The target was bis(5'-nucleosyl)-tetraphosphatase (symmetrical) from Bacillota.

Target sequence: MTLEEMKRKLRKSMNDKRFLHSLGVMQTAEKLAGRYGEDIEKAKVAGLLHDCAKGLDMECQLKLVKYFGILLDDIERREKVLIHGPLGAAIAKVEYGINDELILTAIKVHTTGDADMSLLDRIIFLSDFIEPNRCFPGVEELRVKAFQDLDDAIIGAFDSTIRYVLSKKSLLHPRTILGRNFILMQRESEGRV

Starting minibinder: SEIIEEMYRIWGKEFLEVILEVFQRAIEENGAEDADAIREYMVDFLRDLFPNIYRAFKEMVEDYEAEDLKEFVRELAEFIESQ

Predicted structure:
């Protein structure tokens, strides 16, 4: 399936605002991939399809989770807003013909982040936060930082996620904490004398 | 217009094509001469997507009649085609 075919299929599966978000993430991921040396086409595909499950209402998403045999952990079962990561990876594979495990993993983990994220995972995670349609306090500073120091920007995105989840009094997935700590510990190991 | 050029500079042609389709729908789905309904549809669509452009657009179209809104859509279509 070509990228243009993917766009047409995705456009029909969701409302205009969600599709524009997906385009924004694709475009942002393309720019970050160029900046940090990732495969441009993989970044575009992963960005475009990262939210492909969100074209379905929650009842349909839950039915498909069961159909695909997706194992949700205790947090994912209770915080249904997290389901579209793992479900999106399954849909991208079955409906969009994506067999690249790097792309599928980037889609899968984009909702929470994870420890030891690949370059593609990090690009997609960050692109979801900073694409041009996002509007929240500090987003412009994060956009600048994203092109200067990828991992520092990702720490900022983790912080924004944690503050948001706490403000909603929602469950915080441990992978978000593990992801943030992994980057901080890695930077400490690379620190100066 | 300056707003169209700014949107193009930031997001590119594909983004404007989606905006064009939404704005055409705004005209088709509201009474074609109901400027208030058409304007509200367009402004509401932009509110969450383009905070800086949203404010400028809302201000620009505040007193537009239905024909002015249709003219803006034609201008957008012509700009996209020229790119």
């Amino acid at each position: 399936m070509t990228l243009e075919e993917m766009k047409r299929k995705l456009r029909k599966s969701m409302n205009d605002k969600r599709f524009l978000h997906s385009l924004g993430v694709m475009q942002t991921a393309e720019k970050l991939a160029g900046r940090y040396g990732e495969d441009i086409e993989k970044a575009k595909v992963a960005g475009l399809l990262h939210d492909c499950a969100k074209g379905l209402d929650m009842e349909c998403q839950l039915k498909l989770v069961k159909y695909f045999g997706i194992l949700l952990d205790d947090i994912e079962r209770r915080e249904k807003v997290l389901i579209h990561g793992p479900l999106g990876a399954a849909i991208a594979k079955v409906e969009y013909g994506i067999n690249d495990e790097l792309i599928l993993t980037a889609i899968k983990v984009h909702t929470t982040g994870d420890a030891d994220m690949s370059l593609l995972d990090r690009i997609i995670f960050l692109s979801d936060f900073i694409e041009p349609n996002r509007c929240f306090p500090g987003v412009e500073e994060l956009r600048v930082k994203a092109f200067q120091d990828l991992d520092d920007a990702i720490i900022g995105a983790f912080d924004s996620t944690i503050r948001y989840v706490l403000s909603k009094k929602s469950l915080l997935h441990p992978r978000t904490i593990l992801g943030r700590n992994f980057i901080l510990m890695q930077r400490e190991s690379e620190g100066r004398v | 217009s300056e707003i169209i050029e700014e949107m193009y500079r930031i997001w590119g042609k594909e983004f404007l094509e989606v905006i064009l389709e939404v704005f055409q729908r705004a005209i088709e789905e509201n009474g074609a001469e109901d400027a208030d309904a058409i304007r509200e549809y367009m402004v509401d669509f932009l509110r969450d997507l383009f905070p800086n452009i949203y404010r400028a657009f809302k201000e620009m179209v505040e007193d537009y009649e239905a024909e002015d809104l249709k003219e803006f859509v034609r201008e957008l279509a012509e700009f996209i085609e020229s790119q």

All structures here were computer models, and every binding outcome was predicted from them, not measured.

## Candidate 1: F15Y and L49D

Once F15Y and L49D were made, predicted binding stayed about level with the starting design, which remained the template for further mutations. In binder helix 2, Y15 kept the phenylalanine's contact with target L20 but lost target N133. In helix 3, D49 traded packing on target K17 and N133 for a salt bridge to K17, while binder D48 lost its own bridge to that lysine. With binder E14 now touching target L23 and binder F50 touching N133, gains and losses may have cancelled.

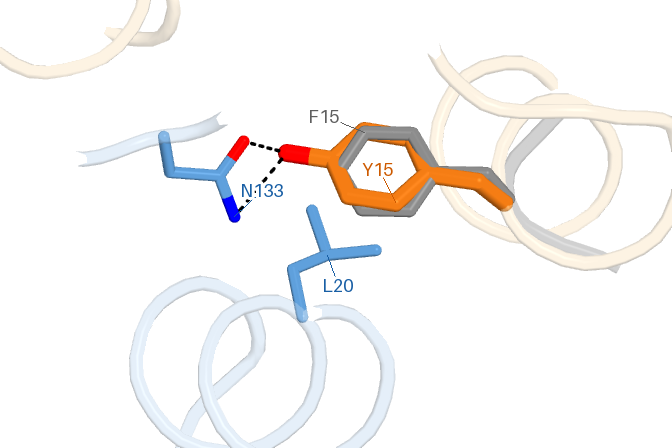
F15Y near target L20 and N133, with the old side chain gray, the new one orange and target residues blue. In every panel, a dashed line is a polar contact in that particular model; a bond that most other predictions lack is treated as absent in the text.

## Candidate 2: E14Q

Predicted engagement of the target by the E14Q variant waned. E14, in binder helix 2, had formed a salt bridge with target K7, despite lying near the like-charged target E4. The variant could not be placed reliably, but since glutamine keeps the size and removes the charge, the attraction to K7 probably outweighed the repulsion.

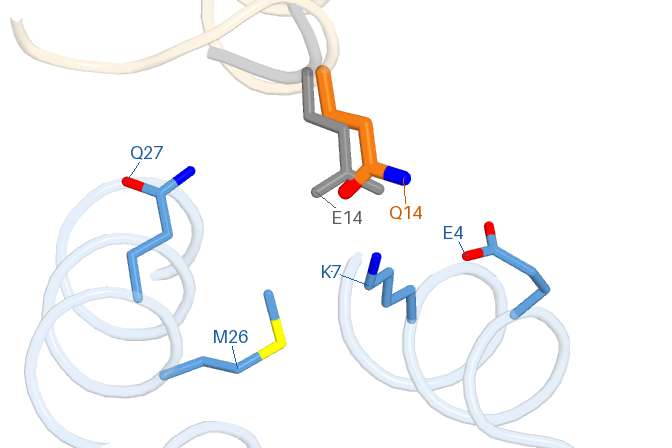
E14Q laid onto the earlier design's pose, with target E4, K7, M26 and Q27.

## Candidate 3: E14K and L49I

For E14K with L49I, the prediction was weaker binding than the template's. No dependable binding mode emerged. Lysine might have suited target E4, but would have faced a like charge in target K7. Isoleucine also reshaped a binder side chain that had rested on target K17 and N133, so either mutation could have contributed.

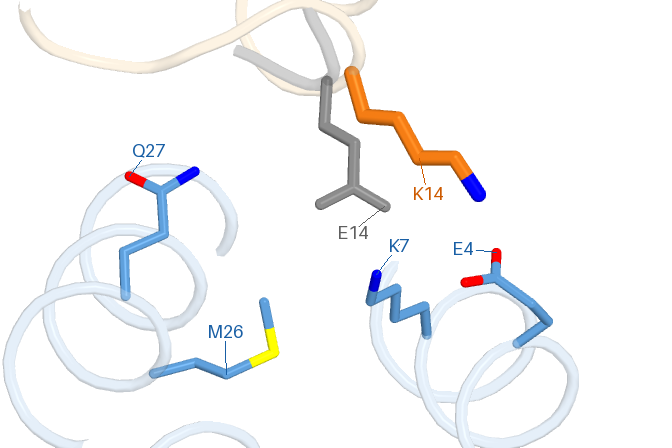
E14K laid onto the earlier design's pose, beside target E4, K7, M26 and Q27.

## Candidate 4: V22L and D48E

The V22L and D48E variant was expected to bind more weakly than the template. Binder V22 had sat against target D16, and binder D48 had paired with target K17. Both mutations kept the chemistry and lengthened the side chain, perhaps spoiling the fit, though the modelled complex was too uncertain to tell.

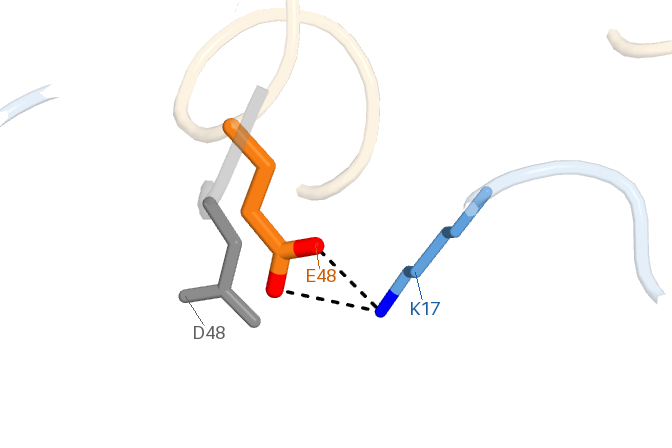
D48E shown with target K17.

## Candidate 5: E14R and P51I

E14R with P51I came out as a probably worse binder. Arginine reversed the charge facing target K7, while isoleucine replaced the rigid proline in binder helix 4 that had leaned on target C135. The model settled on no clear arrangement, and the cost of losing the proline could not be separated out.

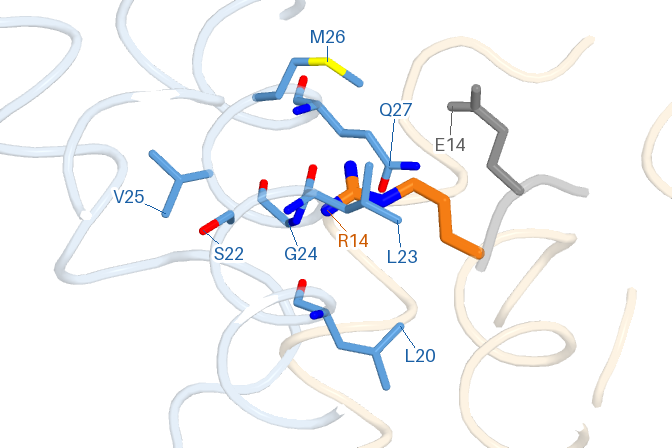
E14R laid onto the earlier design's pose, with target L20, L23, M26 and Q27 among the residues drawn.

## Candidate 6: I10E, E14Y and F15M

Once I10E, E14Y and F15M were made, the predicted interaction was undermined. I10, in binder helix 1, had only grazed target P132. Tyrosine removed the charge that paired with target K7, and methionine replaced the ring lying on target L20 and N133. The new contacts were unresolved, though losing E14 fitted the earlier results.

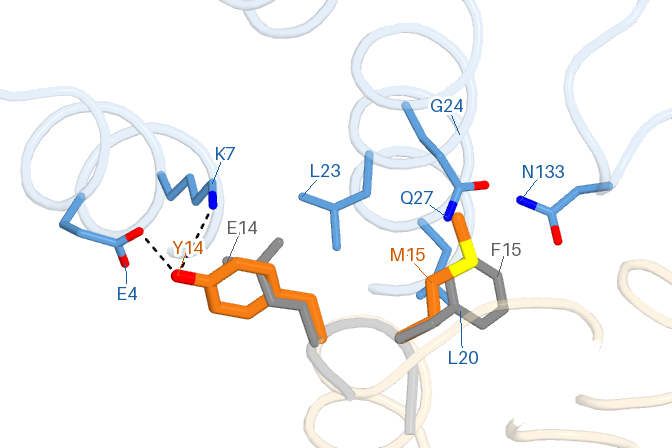
F15M and E14Y, with target E4, K7, L20, L23, G24, Q27 and N133.

## Candidate 7: W11Y

Modelled engagement by the W11Y variant fell off. W11, in binder helix 1, had packed against target P132 and made a backbone hydrogen bond with target Q27. Tyrosine's smaller ring may have filled this spot less well, but there was no trustworthy placement to check.

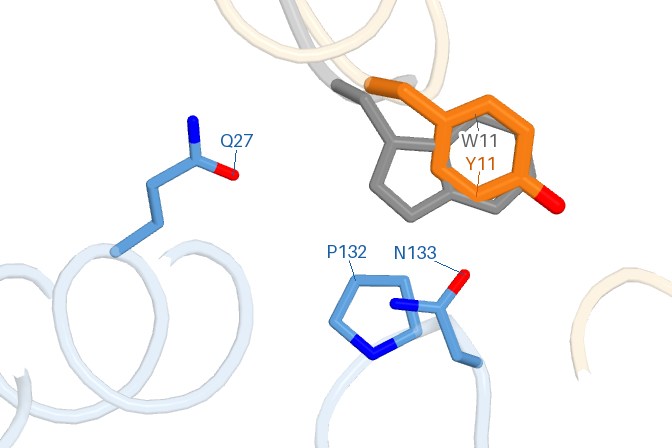
W11Y laid onto the earlier design's pose, near target Q27, P132 and N133.

## Candidate 8: F15Y and V22R

For F15Y with V22R, predicted binding weakened relative to the template. Arginine might have paired with target D16, but it put a long cation in place of a compact valine, a turn from binder R25, which already bridged to D16. The complex was poorly defined. F15Y had been tolerated alongside L49D, which cast suspicion on V22R without isolating it.

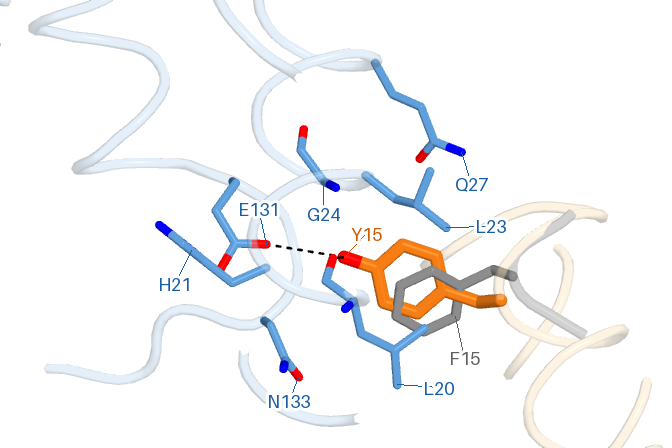
F15Y amid target L20, H21, L23, G24, Q27, E131 and N133.

## Candidate 9: V18P

The V18P variant was expected to hold the target less tightly. Binder V18 had nestled against the hydrophobic target residues F19 and L20. No convincing complex was obtained. Proline lacks the amide hydrogen a helix needs, so it probably disturbed helix 2 as well as this packing.

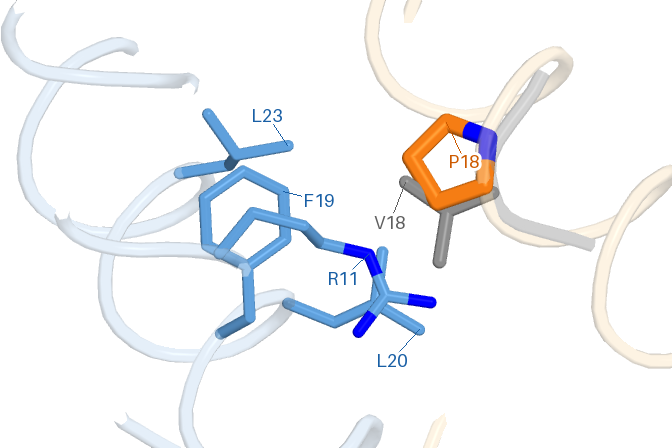
V18P with target R11, F19, L20 and L23.

## Candidate 10: E14R, E21D and D44N

The combination of E14R, E21D and D44N was probably a poorer binder. Besides reversing the charge opposite target K7, it shortened the binder acid that reached target R11 and neutralized one that only brushed target K17. Salt bridges depend on both charge and reach, so either helix 2 mutation could have mattered, but the variant's position remained unclear.

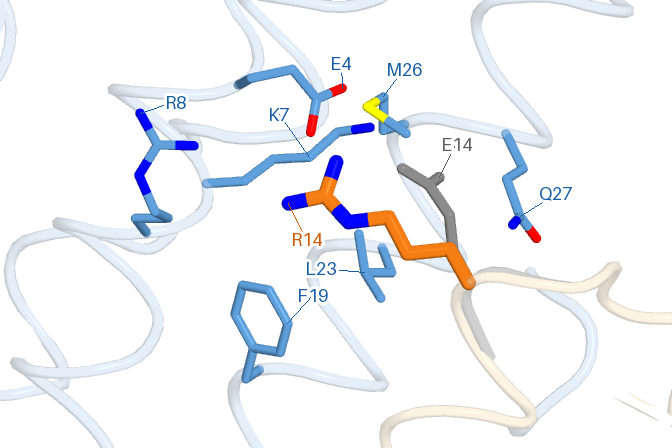
E14R laid onto the earlier design's pose, with target E4, K7, R8, F19, L23, M26 and Q27.

## Candidate 11: V18D and P51V

Once V18D and P51V were made, the modelled interaction weakened. Its geometry was uncertain, but aspartate would have put a charge against target F19 and L20, where shedding water is costly. That agreed with binder position 18 needing a nonpolar residue compatible with a helix, although replacing the proline on target C135 may also have counted.

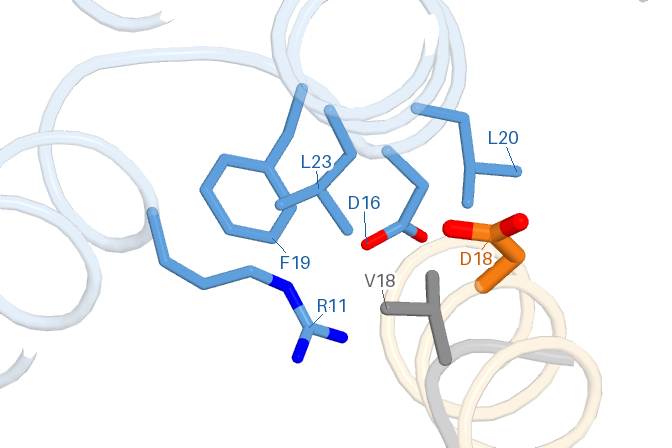
V18D laid onto the earlier design's pose, near target R11, D16, F19, L20 and L23.

## Candidate 12: R25H

Predicted engagement by the R25H variant declined. R25, in binder helix 2, had bridged to target D16 while sitting near the like-charged target R11. Histidine is shorter and mostly neutral, so it presumably gave up the bridge, though the model could not locate it with confidence.

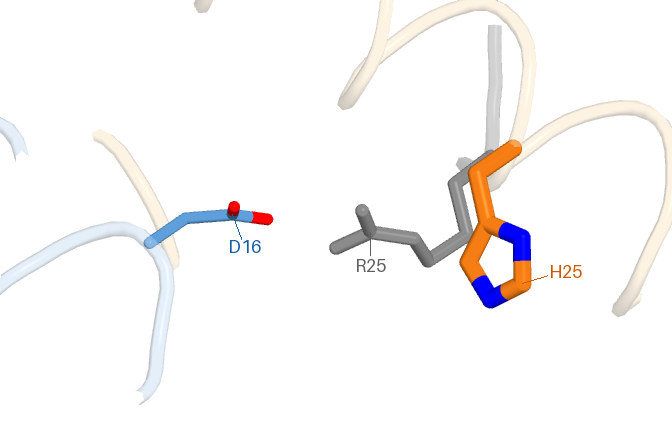
R25H shown with target D16.

## Candidate 13: F50N

For F50N, predicted binding improved greatly, and this candidate became the template. In the loop between binder helices 3 and 4, F50 had scarcely met target N133, and N50 only skimmed target P132. Binder E14 gained packing on target L23, while binder W11 lost it on P132. These small shifts did not explain so large a gain. Asparagine may have suited the turn better than a bulky ring did.

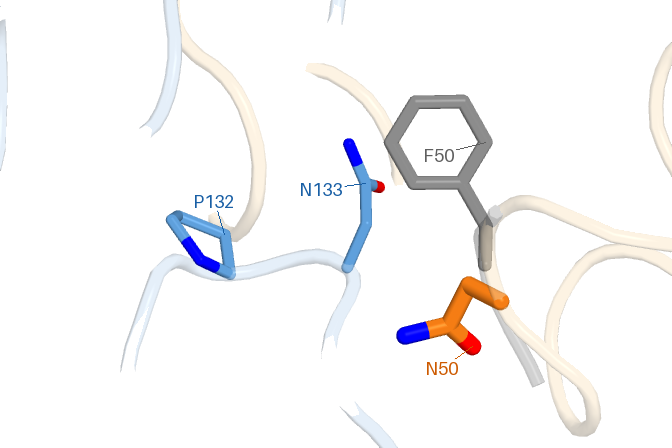
F50N beside target P132 and N133.

## Candidate 14: W11Q

The W11Q variant was expected to bind more weakly than the new template, which was kept. There, binder W11 hydrogen-bonded to target N133. Q11 retained that bond, added bonds to target Q27 and the L20 backbone, and packed on target P132, while binder F15 lost contact with N133. The richer contacts did not account for the decline, though glutamine may have fitted poorly beside F15.

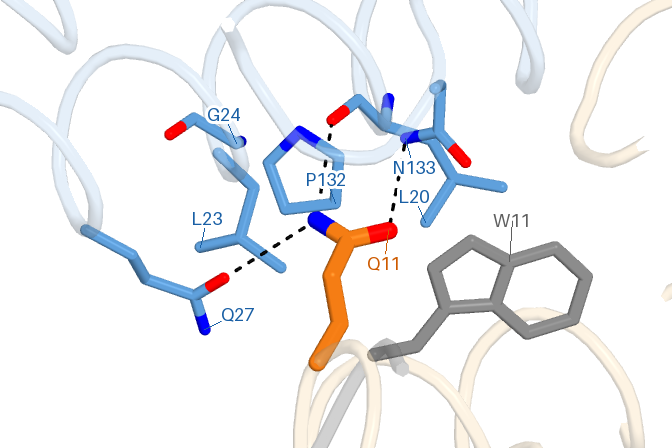
W11Q with target L20, L23, G24, Q27, P132 and N133.

## Candidate 15: F15Q and F45L

F15Q with F45L was predicted to be a far worse binder. Binder Q15 packed on target L20, L23 and Q27 and hydrogen-bonded to Q27 and N133. In binder helix 3, F45 had covered target D16, K17 and L20, with a backbone hydrogen bond to K17, whereas L45 only packed on K17. Binder I19 picked up L20 and binder D48 packed on K17, but binder D44 lost its backbone bond to that lysine. Losing the broad ring at 45 seemed the likelier cause, though it was not tested alone.

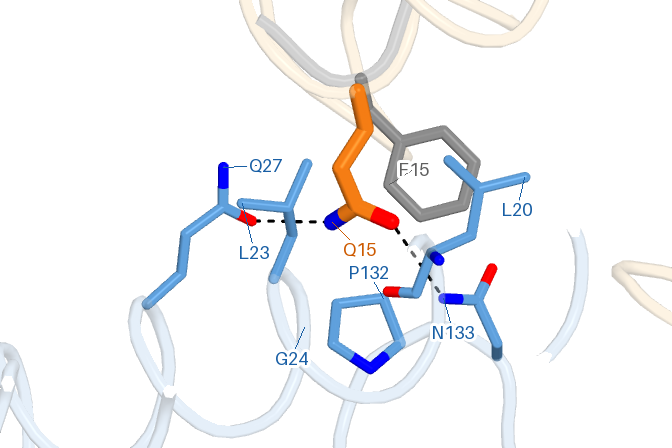
F15Q with target L20, L23, G24, Q27, P132 and N133.

## Candidate 16: I10V, F15Q and A56M

Once I10V, F15Q and A56M were made, the predicted interaction strengthened, and all were carried into the template. Binder V10, like the isoleucine, hardly reached target P132, and position 56 in helix 4 made no lasting target contact before or after. Q15 again laid its side chain on target L20 and L23 and hydrogen-bonded to target Q27 and N133, and binder I19 again met L20. Glutamine plausibly suited this partly greasy, partly polar patch, though the credit could not be assigned to it alone. Its success with F45 intact pointed further to F45L as the previous candidate's liability.

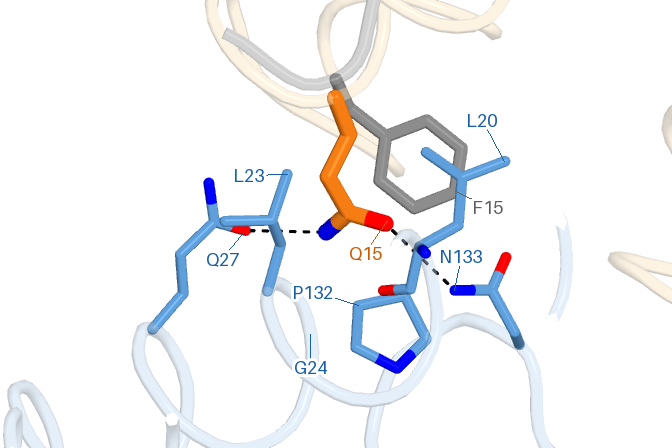
F15Q shown against target L20, L23, G24, Q27, P132 and N133.

## Candidate 17: E2S and W11Q

Predicted engagement by the E2S and W11Q variant intensified, and both mutations were kept. Position 2, in binder helix 1, stayed clear of the target, and Q11 hydrogen-bonded to target N133 as W11 had. Binder V10 now packed on target P132, N50 bonded to N133 and D48 packed on target K17, while I19 left target L20 and D44 lost its backbone bond to K17. W11Q had been unfavorable earlier, so its effect may have depended on its new neighbors V10 and Q15, or E2S may have supplied the gain indirectly.

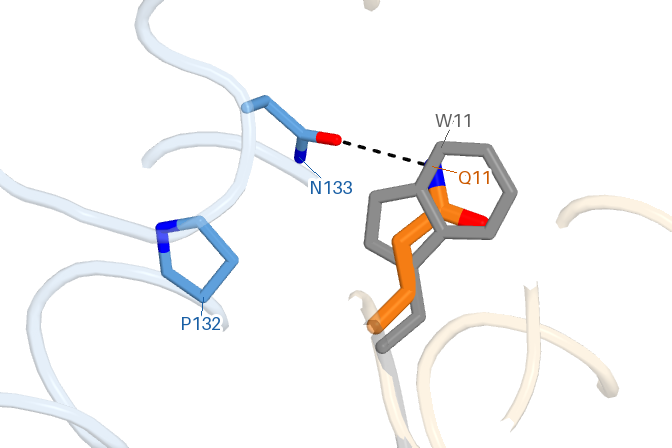
W11Q beside target P132 and N133.

## What the target wanted

Candidate 17 was the best design overall, with a confidently modelled interface and far better predicted binding than the start. It carried E2S, I10V, W11Q, F15Q, F50N and A56M.

Final sequence: SSIIEEMYRVQGKEQLEVILEVFQRAIEENGAEDADAIREYMVDFLRDLNPNIYRMFKEMVEDYEAEDLKEFVRELAEFIESQ

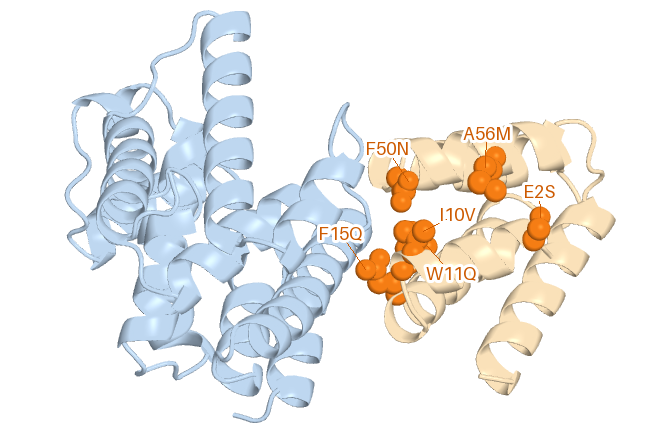
The final complex, with the target pale blue, the binder pale orange and side chains that differ from the start as orange spheres.

The predictions favored a nonpolar center, with binder V18 on target F19 and L20, the aromatic F45 on target D16 and L20, and L49 on L20 and N133. Compact V22 rested on D16. Around these lay complementary charges: binder E14 with target K7, E21 with target R11 and R25 with target D16, while binder D48 sat against target K17.

Toward the target's loop, the models favored amides. Binder Q11, Q15 and N50 all hydrogen-bonded to target N133, and Q15 also reached target Q27. Binder V10 packed on target P132, and P51 and N52 on target C135. Asparagine at 50 was the only gain traced to a single mutation, and the glutamines were favored only in certain combinations.

The predictions argued most clearly against removing the acid at binder position 14, putting proline at 18, histidine at 25 or tyrosine at 11. On evidence from combined mutations, they also discouraged a charge at 18, longer side chains at 22, replacing P51 and shrinking F45.